Researcher: One asparagine on a helix of the target meets both chains of this antibody Fv. The target is a polymerase nucleotidyl transferase domain-containing protein from the Parcubacteria group.

Its sequence is: MSEKEKTSQIIKETLIKNGADFVALFGSFARGNEKAGSDVDILVNFKKPISLFDHAGIEIDLENKTGRKVDLVTEKSLSKYMRPFIMNELVTLYEGR

The starting Fv is: VH: QVQLQESGPGLVKPSETLSLTCTVSGFSSFFHQWHWVRQAPGKGLEWLGVIDLLGDSYYNTPFTSRLTISVDTSKNQFSLKLSSVTAADTAVYYCARPENGYLEHWGQGTLVTVSS VL: EIVLTQSPDFQSVTPKEKVTITCRASQSVSQRLHWYQQKPDQSPKLLIKHANQLESGIPSRFSGSGSGTDFTLTINSLEAEDAATYYCQQSNTIPMTFGQGTKLEIK

Predicted starting complex, target first:
């Protein structure tokens, strides 16, 4: 299992445990041009809204488990200008009900 | 499996509005982009535009003044309206859902003929 | 807008032969180029994603190569069922664009 596959599995499992119903990668990991120091950019939706404290806690947990900086965002937090470009490159890791 | 199905009138008169609906079934969430692509008889594929769950649409340049794409999540549907049609708008219309840039799921397509 | 130009437009081919179709982009699309097969009265079907990744369920006689501006779809040992029109598509920019198509017919 590649490092990218291991990282993706960690992200998926962690976010499902925290109530995510949609998880995808974007950025360099989705494009396949990540470098050793690249952040992991994650688009997530939580079925039930979570607090800013919980959101930050999930980011820290992911960073500890993956060994990388994590940018965990929702679709609504993306600017209208950037959103079509980001949505165009998504790699879906999990889609639940 | 995700399934997409186009529906709408097969015949539209010139200068009127072409209106199509794509019904989405067999999926667990609506967090995707939804695309329209068309193909005139004997011609190639032409990308028309896209809509996201928040209702923001992005259209191919030739269509910005005539095309409206909308979504109704309560009905698991998204729609296309193309105003002021001419014979050049005669085509098979496809709805599609991408993954990482490639269009993984396509509807069957529906032929719309623009004729007097 | 990124223009994709395919070659050839049309080719009459013999079963079991190797067939090569090219797609040239007007500017770099990195590896964000995808190939589709379309048979008469059917929707396009994804064959190759990201230049060289074979889609699940597609026969291994299909392969893709290239990066940047020059891309190739190869059919190693053509079968009669491969008679169809083939399209390349880029997803590096919005709007997405398609090549004009390459029609393969059996001799």
């Amino acid at each position: 299992m590649s490092e990218k596959e291991k990282t993706s599995q960690i992200i998926k499992e962690t976010l499902i445990k925290n109530g995510a119903d949609f998880v995808a990668l974007f950025g360099s990991f989705a494009r396949g041009n990540e470098k050793a120091g690249s952040d992991v950019d994650i688009l997530v939706n939580f079925k039930k809204p979570i607090s800013l404290f919980d959101h930050a806690g999930i980011e820290i947990d992911l960073e500890n488990k993956t060994g990388r900086k994590v940018d965990l965002v929702t679709e609504k937090s993306l600017s209208k200008y950037m959103r079509p470009f980001i949505m165009n490159e998504l790699v879906t890791l999990y889609e639940g009900r | 499996q995700v399934q997409l199905q186009e529906s709408g009138p097969g015949l539209v008169k010139p200068s009127e509005t072409l209106s199509l609906t794509c019904t989405v079934s067999g999926f667990s969430s609506f967090f995707h982009q939804w695309h329209w692509v068309r193909q005139a008889p004997g011609k190639g594929l032409e990308w028309l535009g896209v809509i996201d769950l928040l209702g923001d649409s992005y259209y191919n340049t030739p269509f910005t003044s005539r095309l409206t794409i909308s979504v109704d999540t309560s009905k698991n549907q998204f729609s296309l309206k193309l105003s002021s049609v001419t014979a050049a708008d005669t085509a098979v219309y496809y709805c599609a859902r991408p993954e990482n840039g490639y269009l993984e799921h396509w509807g069957q397509g529906t032929l719309v003929t623009v004729s007097s | 807008e990124i223009v994709l130009t395919q070659s050839p437009d049309f080719q009459s081919v013999t079963p079991k032969e190797k067939v090569t179709i090219t797609c040239r982009a007007s500017q770099s699309v990195s590896q964000r180029l995808h190939w589709y097969q379309q048979k008469p009265d059917q929707s396009p079907k994804l064959l190759i994603k990201h230049a060289n990744q074979l889609e699940s369920g597609i026969p291994s006689r299909f392969s893709g190569s290239g990066s940047g501006t020059d891309f190739t779809l190869t059919i190693n040992s053509l079968e009669a069922e491969d008679a169809a029109t083939y399209y390349c598509q880029q997803s590096n920019t919005i709007p997405m664009t398609f090549g004009q198509g390459t029609k393969l017919e059996i001799k």

Modeller: That residue is Asn88. All structures and binding effects here come from computation rather than measurement. Binder residues are marked HC or LC, for heavy or light chain, and numbered sequentially along each; unmarked residues are the target's. Each candidate builds on the template, the best design so far.

Researcher: HC Phe31, in CDR-H1, rests against the target's Phe22 and Asn45. Any binding penalty from HC F31H?

Modeller: None; it's a predicted bonus, and this becomes the template. Histidine keeps that packing and adds hydrogen bonds to Asn45 and Glu75. A ring with polar nitrogens probably suits this partly polar patch better than a hydrocarbon ring.

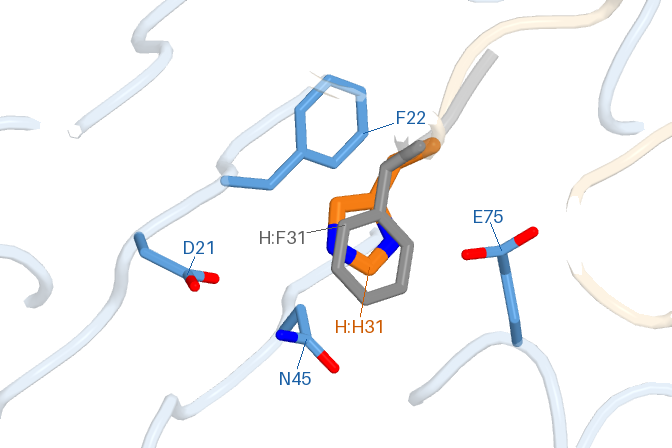
HC F31H near Asp21, Phe22, Asn45 and Glu75, with the old side chain gray, the new one orange and target residues blue. The close-ups each come from a single predicted structure, whose polar contacts are dashed; the text counts only contacts that most of the models share.

Researcher: HC Asn100, in CDR-H3, hydrogen-bonds to the Glu89 backbone, pairs backbones with Leu90 and touches Val91. What's the likely effect of HC N100F?

Modeller: Likely a large loss in binding. No reliable arrangement of the complex emerges, so contacts can't explain it. The ring may be too bulky where the backbones run so close.

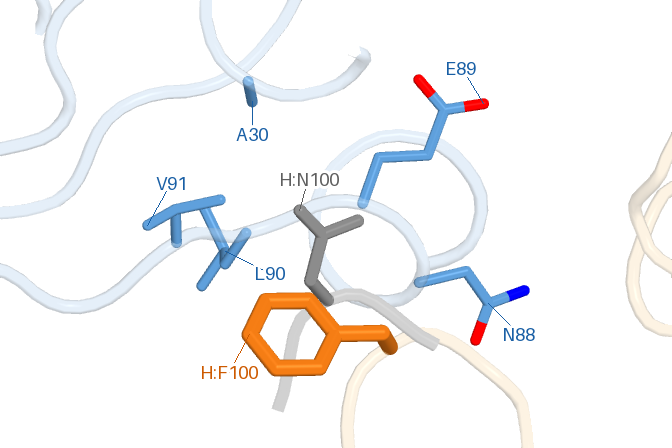
HC N100F beside Glu89, Leu90 and Val91.

Researcher: HC Asp56, in CDR-H2, lies against Arg83 and forms a salt bridge with it. Suppose HC D56A were present. Would the Fv become a poorer binder?

Modeller: Yes, a poorer one, by prediction. Alanine touches Arg83 and Pro84 but cannot pair with the arginine's charge, which is probably the cost. The salt bridge from HC Arg97 to Glu95 also disappears.

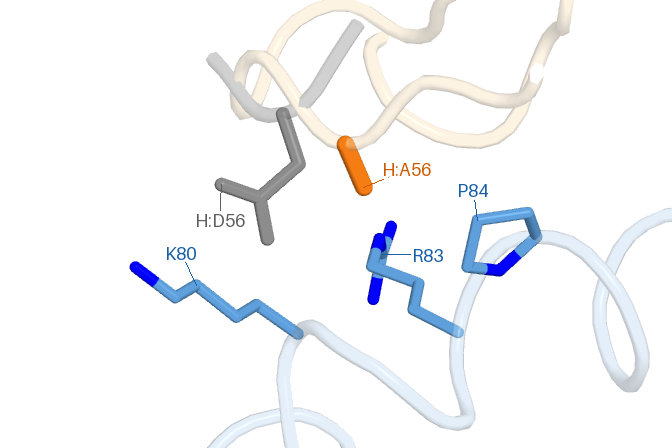
HC D56A with Lys80, Arg83 and Pro84.

Researcher: Nearby, HC Asp52 also bridges to Arg83, though it sits close to the negative Glu75. What happens to binding in the HC D52R candidate?

Modeller: It likely goes down sharply, and the Fv can't be placed with confidence. Arginine might complement Glu75, but I suspect that trading attraction to Arg83 for repulsion, with added bulk, outweighs that.

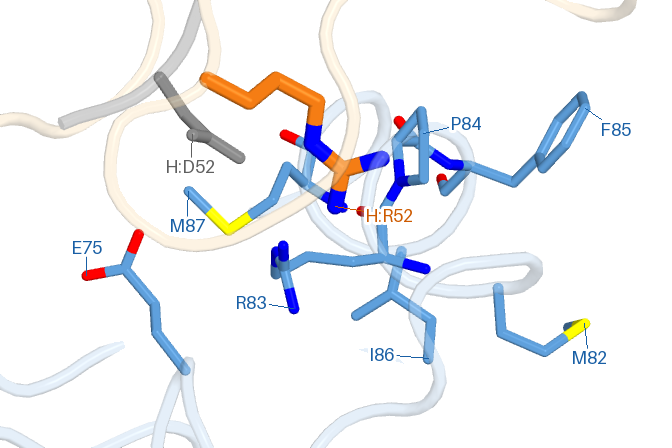
HC D52R laid onto the template's pose, near Glu75, Arg83, Pro84 and Met87.

Researcher: HC His31 touches Phe22 and Asn45, and hydrogen-bonds to Asn45 and Glu75. Any binding penalty from HC H31T?

Modeller: Yes, a predicted penalty. Threonine merely grazes Glu95, and neighbouring HC His32 loses its hold on that residue. Threonine seems too short to reach the ring's partners.

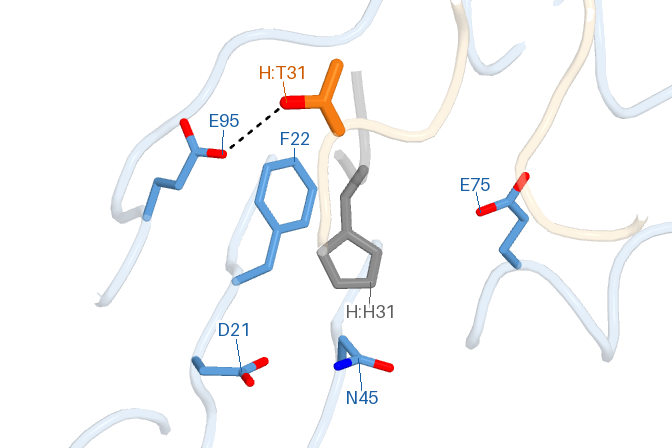
HC H31T with Phe22, Asn45, Glu75 and Glu95.

Researcher: HC Phe27, also in CDR-H1, lies along Glu95, Gly96 and Arg97 at the target's tail. What's the likely effect of HC F27S together with HC H31R, which replaces that same histidine?

Modeller: Likely a large loss in binding, with no dependable structure to inspect. Serine may give up aromatic packing, and arginine may fit the histidine's space poorly, but their shares can't be separated.

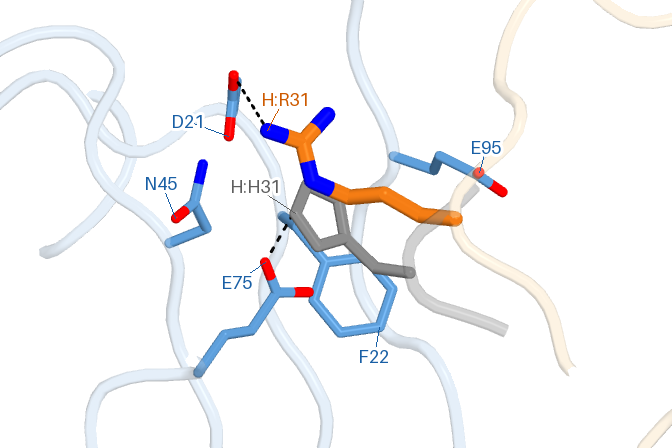
HC H31R near Phe22, Asn45, Glu75 and Glu95.

Researcher: LC Ser91, in CDR-L3, hydrogen-bonds through its backbone to Asn88. Suppose LC S91T were present. Would this be a poorer binder?

Modeller: Yes, a far poorer one in the model. Threonine only brushes Phe85 and Asn88, and HC contacts shift too, with HC Gln33 losing its bond to the Pro84 backbone. The extra methyl may disturb how the whole Fv sits.

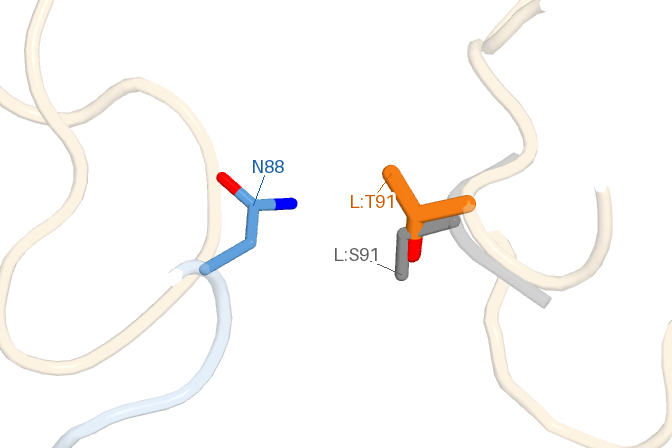
LC S91T beside Asn88, with the old binder laid onto the new pose.

Researcher: HC Leu53, in CDR-H2, leans on Glu75. What happens to binding with HC L53P?

Modeller: It likely goes up, so HC L53P joins HC F31H in the template. Proline touches both Glu75 and Met87, and its ring may steady the loop in a useful shape. Elsewhere, LC Arg32 gains a salt bridge to Glu89, while LC Ser91 loses its bond to Asn88, suggesting that bond is dispensable.

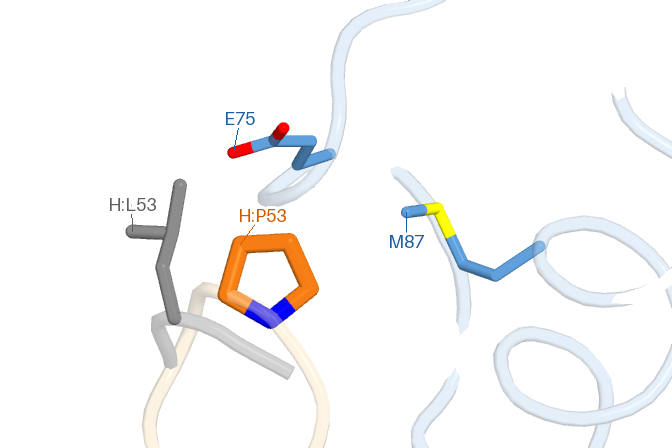
HC L53P with Glu75 and Met87.

Researcher: HC Ser29, in CDR-H1, hydrogen-bonds to Glu95 through side chain and backbone, while HC Asp56 pairs with Arg83. Any binding penalty from HC S29T plus HC D56E?

Modeller: Yes, a large predicted penalty. Threonine keeps the side-chain bond but loses the backbone one, and the longer glutamate pairs with Lys80 instead of Arg83. Either could be responsible: conserving chemistry need not conserve geometry.

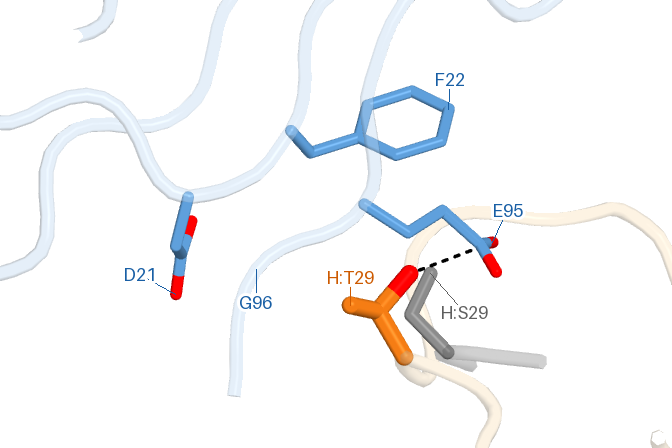
HC S29T near Asp21, Phe22, Glu95 and Gly96.

Researcher: HC Glu99, in CDR-H3, touches Val91 and hydrogen-bonds to the side chain and backbone of Thr92. What's the likely effect of HC E99V with HC D56Y, at the aspartate facing Arg83?

Modeller: Likely a large loss in binding. Tyrosine lies against Arg83 without a salt bridge, and valine makes only glancing contact with Asn88 and Leu90. Each substitution removes a carboxylate with specific partners, so both may contribute.

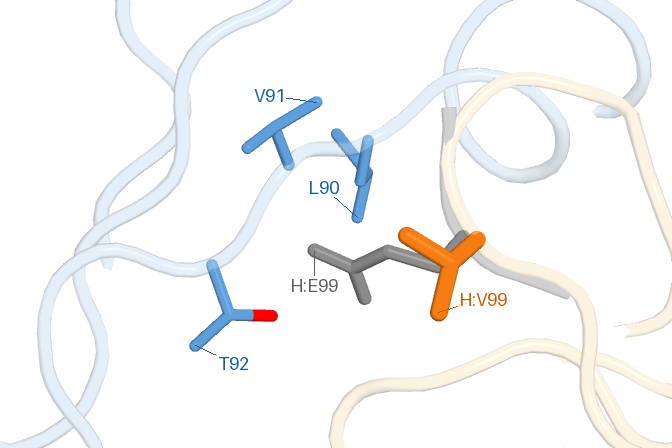
HC E99V beside Leu90, Val91 and Thr92.

Researcher: HC Leu54, in CDR-H2, nestles among Glu75, Lys76 and Arg83. Suppose HC L54Y were present. Would the Fv bind more poorly?

Modeller: Yes, that's the prediction. Tyrosine still touches Glu75 and Arg83 and adds a hydrogen bond to Glu75, but leaves Lys76, while HC His31 loses its bond to Asn45. Accommodating the ring may cost more than the new bond returns.

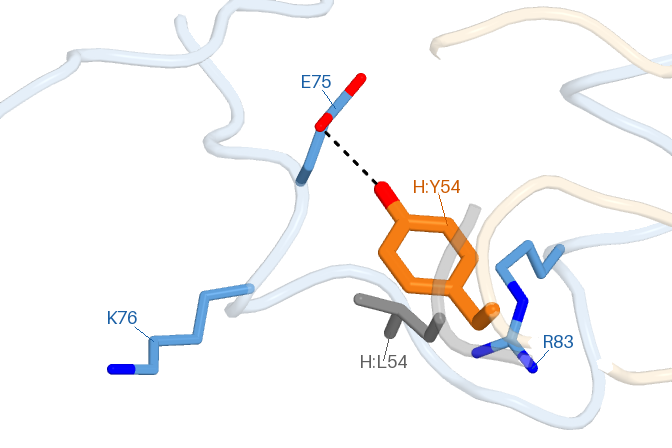
HC L54Y among Glu75, Lys76 and Arg83.

Researcher: Take that same leucine and the glutamate holding Thr92. What happens to binding with HC L54I plus HC E99R?

Modeller: It likely drops steeply, and no trustworthy pose results. Arginine can't accept hydrogen bonds as glutamate does, which offers one explanation, but isoleucine's different branching might matter too.

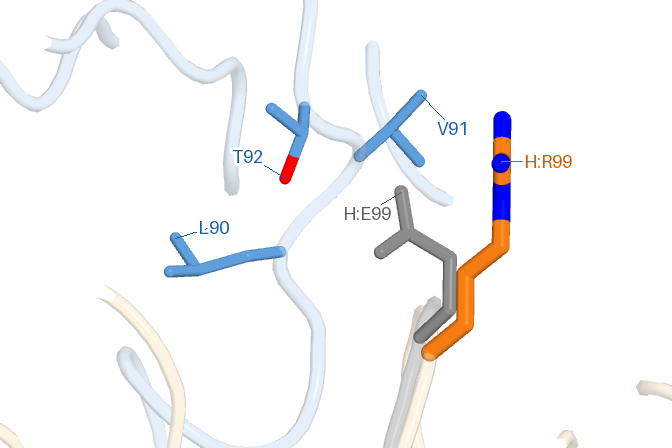
HC E99R near Leu90, Val91 and Thr92.

Researcher: HC Pro98, in CDR-H3, sits against Asn88. Any binding penalty from HC P98T?

Modeller: Yes, a heavy one is predicted. The complex is too uncertain to read contacts from. Proline may hold the loop in the shape its neighbours need to meet the target's backbone.

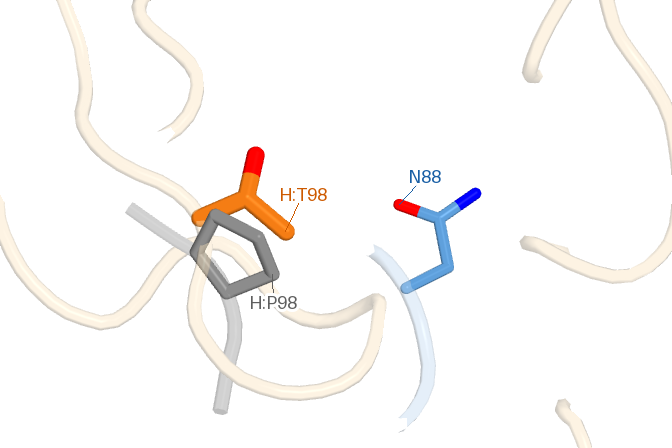
HC P98T beside Asn88.

Researcher: HC Gln33, in CDR-H1, bonds to the Pro84 backbone and touches Met87 and Asn88; HC Asn100 meets Leu90 and Val91. What's the likely effect of HC Q33S with HC N100M?

Modeller: Likely a large loss in binding. Methionine preserves the backbone pairing with Leu90 and the Val91 contact, whereas serine scarcely reaches Met87. That hints at lost packing at HC position 33, although neither substitution is isolated.

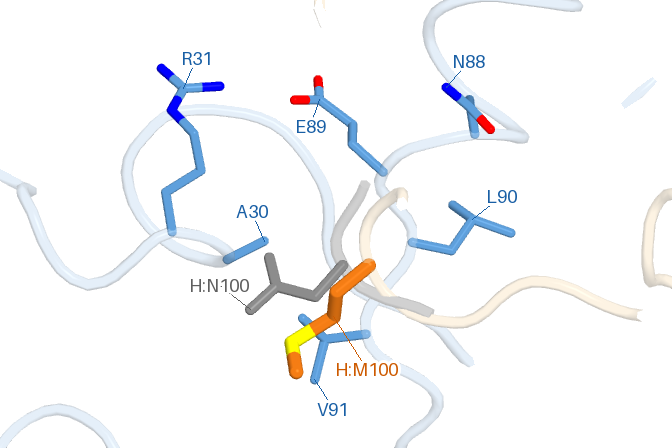
HC N100M with Asn88, Glu89, Leu90 and Val91.

Researcher: Suppose HC Q33M replaced that glutamine, alongside HC Y102A at a CDR-H3 tyrosine with no consistent target contact. Would this be a poorer binder?

Modeller: No, a better one is expected, and both substitutions enter the template. Methionine gives up the hydrogen bond but fits against Pro84, Met87 and Asn88, and HC His35 gains a bond to Asn88. A flexible nonpolar chain plausibly suits this largely hydrophobic patch. The alanine makes no lasting contact either but could act indirectly, so credit belongs to the pair.

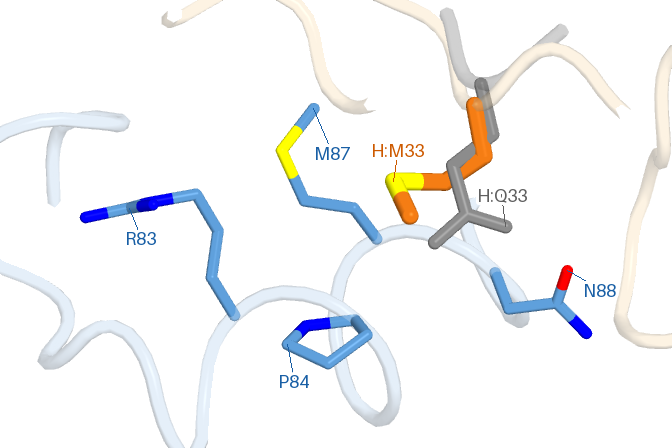
HC Q33M with Arg83, Pro84, Met87 and Asn88.

Researcher: HC His31 now touches Phe22, Asn45 and Glu75, and hydrogen-bonds to Glu75. What happens to binding in the HC H31L candidate?

Modeller: It likely goes down. Leucine still meets Phe22 and Asn45 but loses Glu75. As with phenylalanine, packing alone seems to offer less than packing with a hydrogen bond.

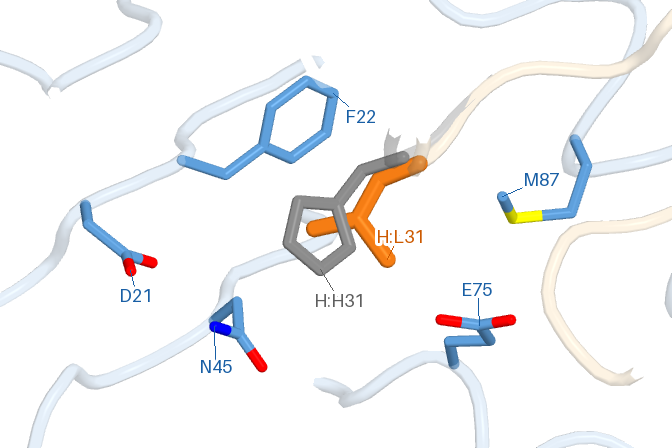
HC H31L near Phe22, Asn45, Glu75 and Met87.

Researcher: Which design comes out best overall?

Modeller: The one carrying HC F31H, HC Q33M, HC L53P and HC Y102A. It is predicted to bind far better than the start, with a confidently modelled interface.

Its sequence is: VH: QVQLQESGPGLVKPSETLSLTCTVSGFSSFHHMWHWVRQAPGKGLEWLGVIDPLGDSYYNTPFTSRLTISVDTSKNQFSLKLSSVTAADTAVYYCARPENGALEHWGQGTLVTVSS VL: EIVLTQSPDFQSVTPKEKVTITCRASQSVSQRLHWYQQKPDQSPKLLIKHANQLESGIPSRFSGSGSGTDFTLTINSLEAEDAATYYCQQSNTIPMTFGQGTKLEIK

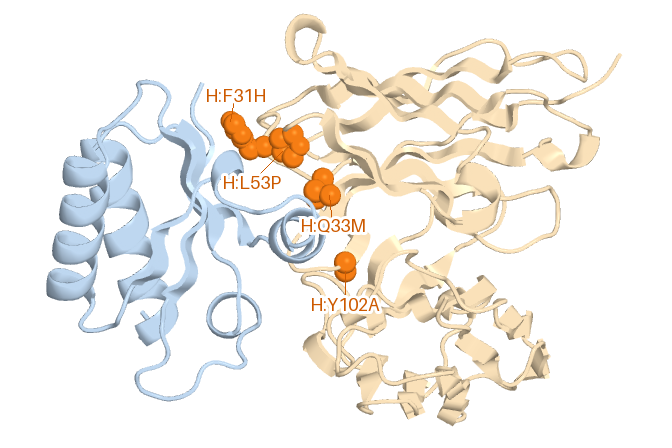
The whole final complex, with the target pale blue, the binder pale orange and side chains that differ from the start as orange spheres.

Researcher: So what does this target want from a binder?

Modeller: The predictions favor a hydrogen-bonding ring, HC His31, against Phe22, Asn45 and Glu75. In CDR-H2 they favor short acids, HC Asp52 and HC Asp56, facing Arg83, with HC Pro53 and HC Leu54 supplying compact packing. Over Pro84 and Met87 they favor the long, nonpolar HC Met33, at least alongside HC Ala102.

They also favor keeping HC Pro98, HC Glu99, HC Asn100 and HC Gly101, which follow the target from Asn88 to Thr92 with close packing and hydrogen bonds to its backbone. Glu95 keeps polar partners in HC Ser29, HC His32 and HC Arg97.

They disfavor arginine at HC position 52, removing the acid at HC position 56, large rings at HC positions 54 and 100, and threonine in place of HC His31, HC Pro98 or LC Ser91. The case for keeping HC Phe27, HC Ser29 and HC Glu99 is less certain, because each changes only alongside another substitution.